Let's begin with the surface the binder covers on DprA, an SMF family protein from Mycoplasmopsis meleagridis. On one side, a helix presents tyrosines, a leucine and basic side chains. Beside it runs a stretch of mostly loop, mixing lysines with hydrophobic residues.

Here is the target: MEETLVYLTWKYKGNIKDIYYALRNKEETNKAELTQFLLELEKQNIEYITVLDDNYPSDLKIVKYSPYVLFYKGNLELLKNNKICLTADYDNDICKNNIQNNIEILVKNNTLVTTNFKNLDAYIIQKWREKEGNIIFPLANGIGFNNEEIIDEKELLISMYPPNVNPKLERYRERNVLISLLCKYLICYSAKNNSGIINLALSFANVGKEVYCYPGYSLDDGNTFLIKSGANMITGLADIYYY

And here is our starting minibinder, 64 residues long: MKKLEDMNLMELVLVLLRYEKASKQLETGEETSEEFKNMTKEEIEAFNKRAEAVLDEHEKELEQ

Here is the predicted structure of the unmutated complex.
């Protein structure tokens, strides 16, 4: 059964609906294609777990449409740690100061899970690494599609998609759901109007996870919108019960 | 085993396939896994009917 899940995930590019129908229709595994795929995984040093493995994150099962297979590279044990997501849009001194002050404390007992957006996430990652913290990178693409580099024993790439699968809007949304399931909460230090951070925050709210936002810089920015929509406004970590 | 209504799409399809295999093994006289040791074919088929009904509901949501 495990090999069937890996084969179908490869064939259907991690599409949960297509894999479900293939399983229900008892689609046969092509052994030659599976063997070729497993050799390609080995060649790229990409590993996998399936839902049948004891180390599959049970938190992923709380949604109706969860992945059958997770592909990974790096330290899989990080999935057992306390996990949080930090993100920010605005590159300014106030935002960076709040981030640095929080990282000094949060890194001690948490693994960072990051969207790695083209925003201030690169700064957050840099500061977390400077404190020798652990990082998980959930991808909206297959491993190998980009040239992402990780610190092997301290970090983890994970993907619901087989190697070299391209990103697309639907896959970014699915990746945000994955992050919300893995994490205790989200801290949004800043968000632009209509930012991708809004969908991330919605994903957390939809699975019952807390979203913490610093005060917005304007009446109509993303942080103000999130706070008005029910996110918890904070001015420091003392406002978070279980950091 | 958790309740069928608490299972997600993935859990439901995998349990259905496992139960269908066991029903066929009982029909042909093959040995089942330990999980099915104390189950009748009728009990397995009743479970599969319930599981298929729950899956049909999930499939409506997949269409939208």
């Amino acid at each position: 059964m495990e090999e069937t899940l890996v084969y179908l995930t490869w064939k259907y590019k991690g599409n949960i609906k297509d894999i479900y129908y293939a399983l229900r229709n008892k689609e046969e595994t092509n052994k030659a294609e599976l063997t070729q795929f497993l050799l390609e995984l080995e060649k790229q040093n990409i590993e996998y777990i399936t839902v049948l493995d004891d180390n599959y994150p049970s938190d992923l099962k709380i949604v109706k449409y969860s992945p059958y297979v997770l592909f990974y590279k790096g330290n899989l044990e990080l999935l057992k740690n306390n996990k949080i997501c930090l993100t920010a849009d605005y590159d300014n001194d106030i935002c960076k100061n709040n981030i640095q002050n929080n990282i000094e404390i949060l890194v001690k007992n948490n693994t960072l899970v990051t969207t790695n957006f083209k925003n201030l996430d690169a700064y957050i990652i840099q500061k977390w690494r400077e404190k020798e913290g652990n990082i998980i990178f959930p991808l909206a693409n297959g491993i190998g599609f980009n040239n992402e580099e990780i610190i092997d024993e301290k970090e983890l790439l994970i993907s619901m998609y087989p190697p070299n699968v391209n990103p697309k809007l639907e896959r970014y949304r699915e990746r945000n759901v994955l992050i919300s399931l893995l994490c205790k909460y989200l801290i949004c230090y800043s968000a632009k109007n209509n930012s991708g951070i809004i969908n991330l925050a919605l994903s957390f709210a939809n699975v019952g996870k807390e979203v913490y936002c610093y005060p917005g810089y304007s009446l109509d920015d993303g942080n103000t919108f999130l706070i008005k929509s029910g996110a918890n406004m904070i001015t420091g970590l003392a406002d978070i019960y279980y950091y | 085993m958790k309740k069928l209504e608490d299972m997600n799409l993935m859990e439901l399809v995998l349990v259905l396939l496992r139960y269908e295999k066991a029903s066929k093994q009982l029909e042909t006289g093959e040995e089942t896994s330990e999980e099915f040791k104390n189950m009748t074919k009728e009990e397995i088929e009743a479970f599969n009917k319930r599981a298929e009904a729950v899956l049909d509901e999930h499939e409506k949501e997949l269409e939208q």

Every structure and binding outcome we discuss is computed rather than measured. We compare each variant with the parent, the best design so far, and swaps always refer to the binder.

## L9I+L55W

In silico, this variant's affinity falls far below the parent's. The parent's L9 lies against target Y20 and Y65, and its L55 against Y20 and R24. The variant cannot be placed reliably, so we have no new contacts to explain the drop.

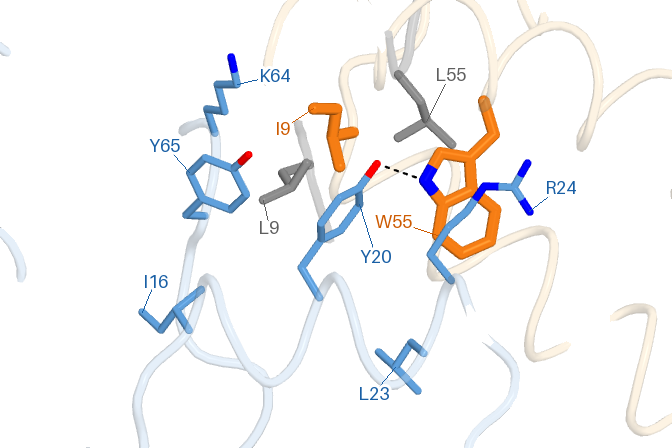
L9I+L55W near target Y20, R24 and Y65, with old side chains gray, new ones orange and target residues blue. Here and below, any dashes link polar atoms that lie close in one sampled model; only those that persist from model to model count as bonds in the text.

## L14M+E61D

These swaps are predicted to impair binding. Binder position 14 leaves target M1 and only grazes L52. The shorter D61 loses the salt bridge to target K64, perhaps for lack of reach. Either change could be responsible.

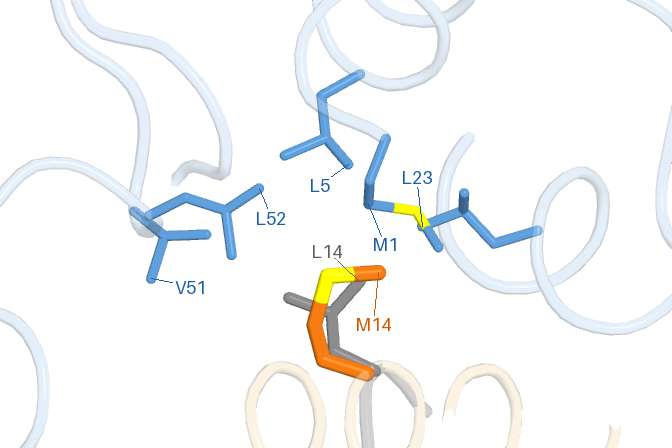
L14M near target M1 and L52.

## N8E+L9V

Here we get a worse predicted binder. Binder N8 hydrogen-bonds to target S66 and the backbone of K61 and V63; glutamate, lacking the amide donor, merely rests against I62. V9 loses both target Y65 and the backbone hydrogen bond with K64.

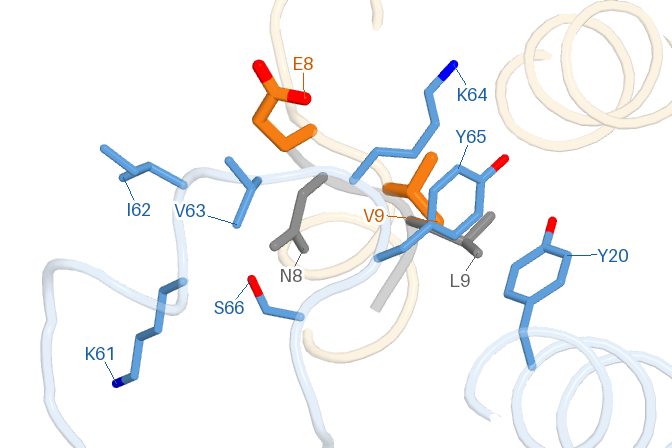
N8E+L9V beside the target stretch from K61 to S66.

## L9K+E61W

Computed affinity improves over the parent's, and the pose shifts. Binder K9 now lies along target V51 and Y68, hydrogen-bonding to the backbone of V63 and S66. W61 trades the salt bridge with target K64 for packing against it. Notice also that binder L16 settles onto target Y20, L23 and R24. We cannot divide the credit, and both swaps go forward.

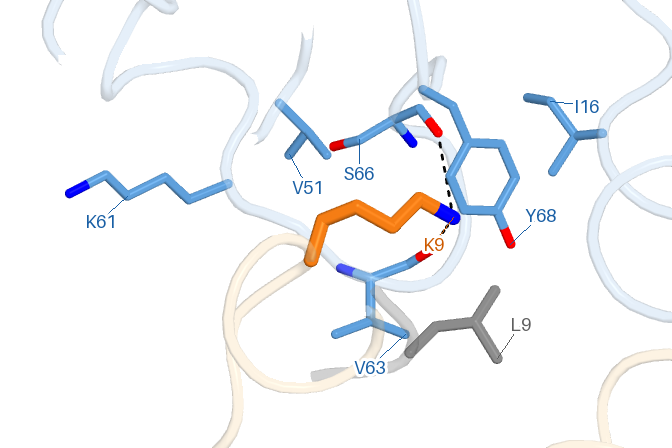
L9K near target V51, V63, S66 and Y68, with the old binder overlaid on the new pose.

## M10E

On its own, this swap improves modelled binding. The methionine only brushes target V51 and L52, while glutamate packs against L52 and forms a salt bridge with K61. Charge pairing is a likely reason, although binder L4 and M7 also gain backbone hydrogen bonds to target K64. This becomes the parent.

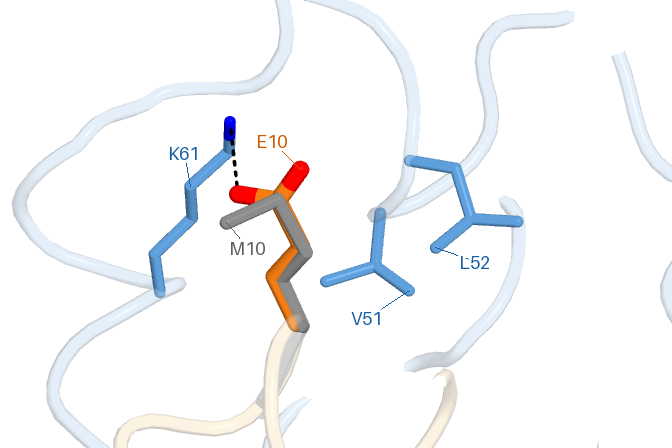
M10E with target V51, L52 and K61.

## N8H+L16M

The prediction is a much worse binder. H8 still touches target K61, but M16 keeps only Y20 and L23, letting go of R24. The binder's L4 and M7 also lose their hold on target K64. Flexible methionine may fit less snugly than leucine, though we haven't isolated it.

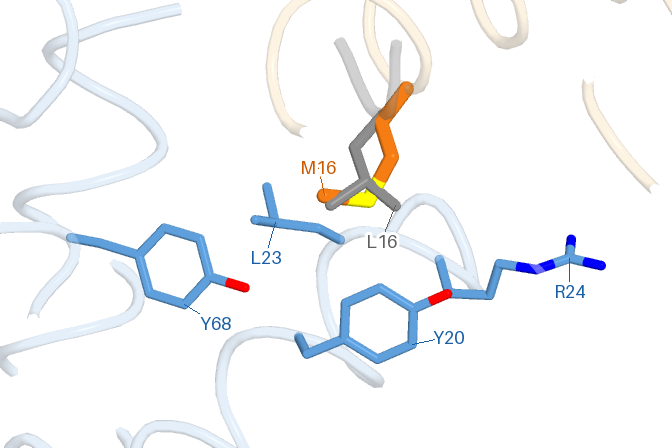
L16M near target Y20, L23 and R24.

## L4F+L17V

Predicted affinity declines. Binder F4 moves to target V63, giving up leucine's packing and backbone hydrogen bond with K64. V17 touches target M1, where leucine only skims L23 and L52. Losing the K64 contact may matter, but the effects are entangled.

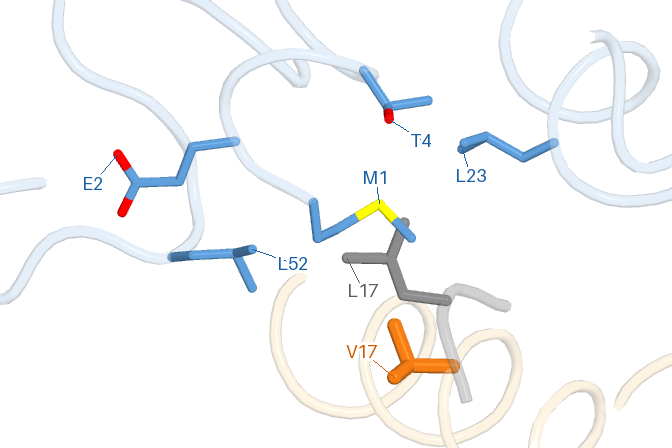
L17V near target M1, L23 and L52.

## L14F+L17I

In the model, this pair weakens binding. Binder F14 stays on target L52, and I17 meets M1. These local contacts explain little, though binder L4 and M7 again release target K64.

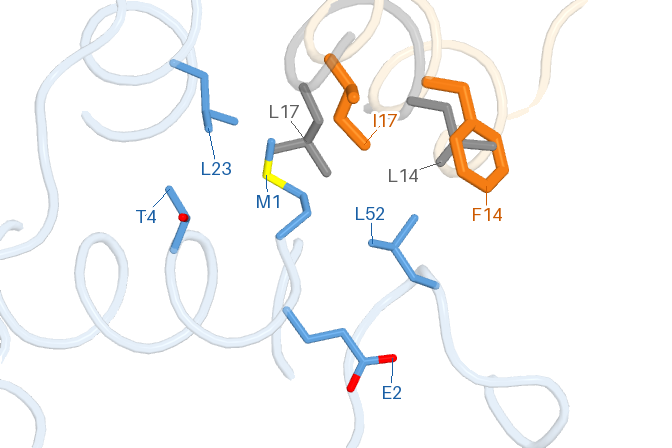
L14F+L17I near target M1, L23 and L52.

## E10A+L16Q

This is a far worse binder by prediction, with a shifted pose. Binder A10 touches target Y68 but cannot form the K61 salt bridge. Polar Q16 scarcely reaches target R24, and binder V13 takes over leucine's patch. Both losses could contribute.

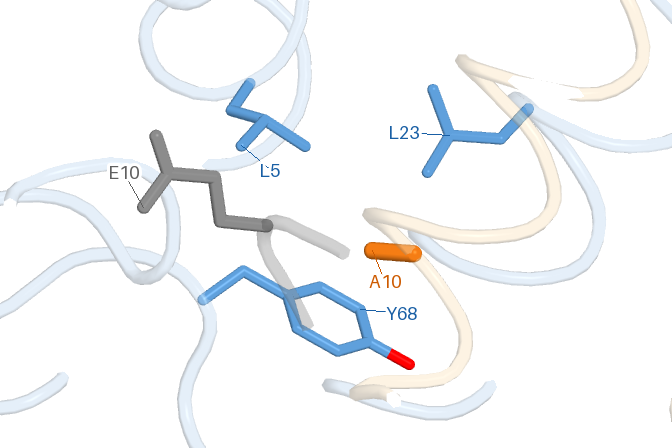
E10A near target L5, L23 and Y68, with the old binder overlaid on the new pose.

## L16T+L62K

Computed affinity drops steeply, and no dependable pose emerges. In the parent, binder L16 covers target Y20, L23 and R24, while L62 rests on Y20 and Y21. Plausibly, those rings prefer nonpolar neighbors to threonine and lysine.

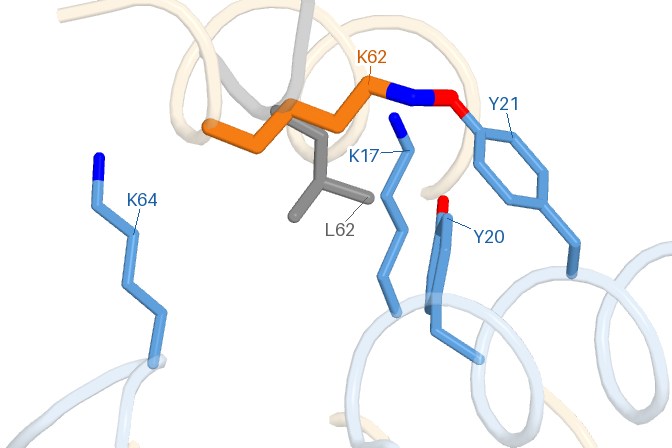
L62K near target K17, Y20 and Y21.

## L55N

This single swap is predicted to impair binding severely. Binder N55 keeps the backbone hydrogen bond to target Y20 and the contact with R24, but no longer packs on Y20. A polar amide may be a poor partner for the hydrocarbon stem of that arginine.

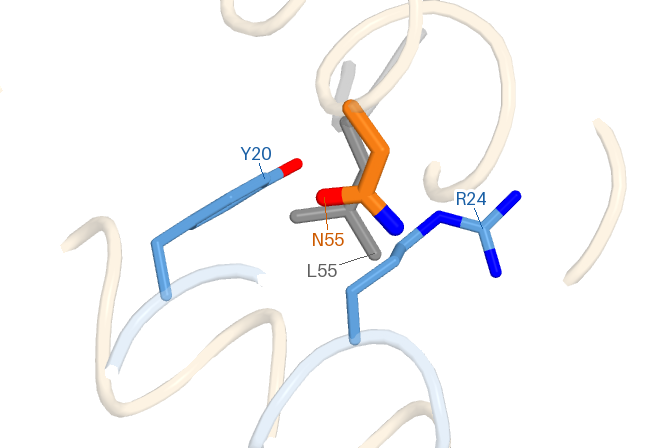
L55N with target Y20 and R24.

## L16S

We get a much worse predicted binder. Serine finds no lasting contact where leucine spans target Y20, L23 and R24, and binder L4 and M7 slip off target K64. With nothing else swapped, we can infer that leucine's nonpolar bulk matters here.

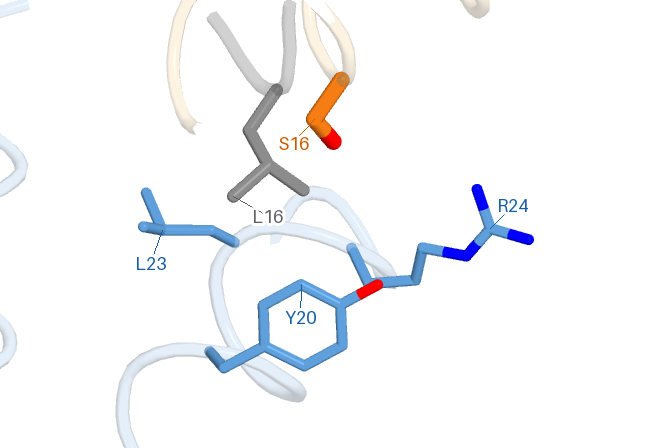
L16S near target Y20, L23 and R24.

## L16Q+E59D

Modelled affinity lands far below the parent's. This time binder Q16 packs on target Y20 and L23, hydrogen-bonding to Y68 and the Y20 backbone. D59 keeps its Y20 hydrogen bond and R24 salt bridge but stops packing against Y21 and R24. Apparently, the new polar contacts do not make up for the lost packing.

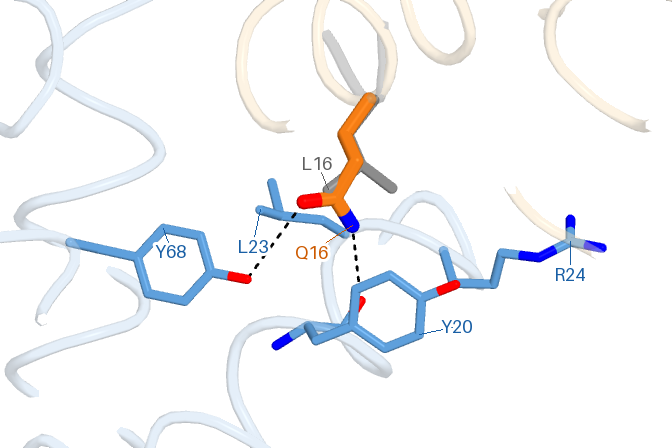
L16Q with target Y20, L23, R24 and Y68.

## K9F+L55F

Together, these swaps improve predicted binding. Binder F9 gives up lysine's hydrogen bonds to the target K64 and S66 backbone, but keeps its packing and extends it to S66 and P67. An aromatic ring seems to suit this largely nonpolar nook. F55 retains only target R24. The pair goes forward, sharing the credit.

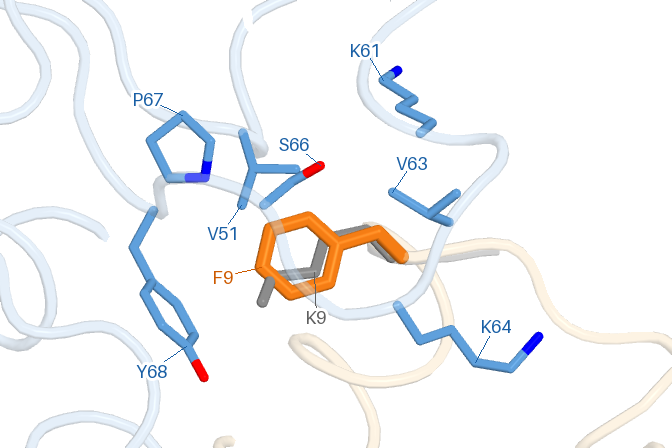
K9F among target V51, K61, K64, S66, P67 and Y68.

## F55M

Predicted binding is essentially unchanged. Binder M55 still lies against target R24 and restores the backbone hydrogen bond to Y20, while binder Y19 loses its hydrogen bond to R24. Either nonpolar side chain appears to serve, and the parent stays.

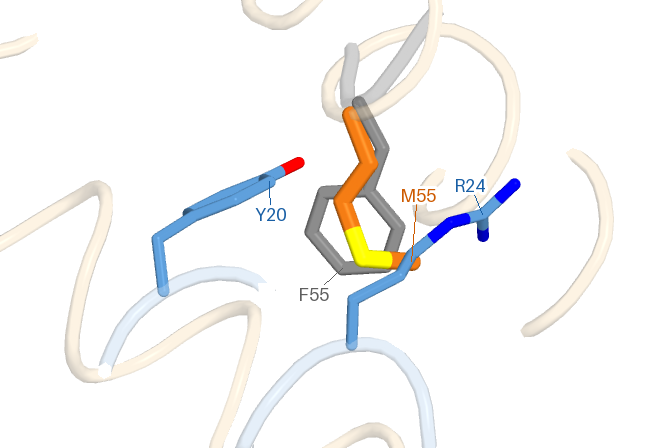
F55M with target Y20 and R24.

## M7W+N8W

Computed affinity falls sharply. Binder W7 loses the backbone hydrogen bond to target K64, and W8 leaves K61, hardly reaching V63. Binder E10 also stops packing against target V51 and K61. Adjacent tryptophans may be too bulky for this loop.

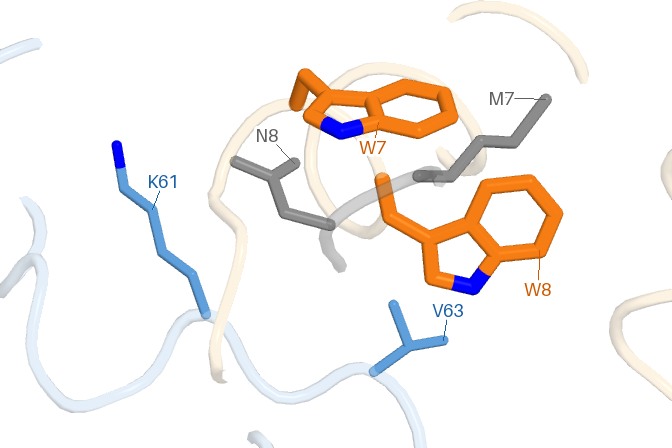
M7W+N8W near target K61 and V63.

## What this surface wants

Our best design carries L9F+M10E+L55F+E61W relative to the start. It is predicted to bind far better, with a confidently modelled interface.

Its sequence is: MKKLEDMNFEELVLVLLRYEKASKQLETGEETSEEFKNMTKEEIEAFNKRAEAVFDEHEKWLEQ

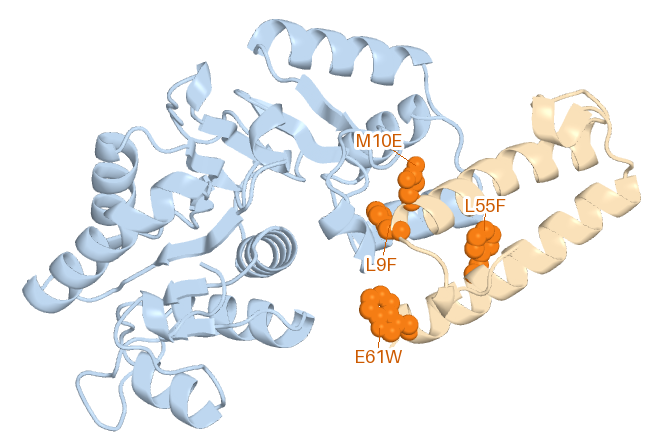
The final complex, with the target pale blue, the binder pale orange and side chains changed from the start as orange spheres.

So what do the predictions favor? On the target's helix, they favor leucine at binder position 16, covering Y20, L23 and R24. Position 55 wants a nonpolar side chain against R24, with phenylalanine and methionine about equal. The design also keeps binder E59 paired with target R24, and binder L62 and W61 against target Y65.

Along the target's loop, they favor phenylalanine at binder position 9, among V51, P67 and Y68, and glutamate at 10, opposite K61. Binder L4 and M7 hold target K64 through their backbone, a grip that loosens in many weaker variants.

The clearest things to avoid are serine at binder position 16 and asparagine at 55, each costly alone in the predictions. Other replacements for L16, beta-branched residues at 9 or 17, and tryptophans at 7 and 8 also look unfavorable, though we see them only in combination.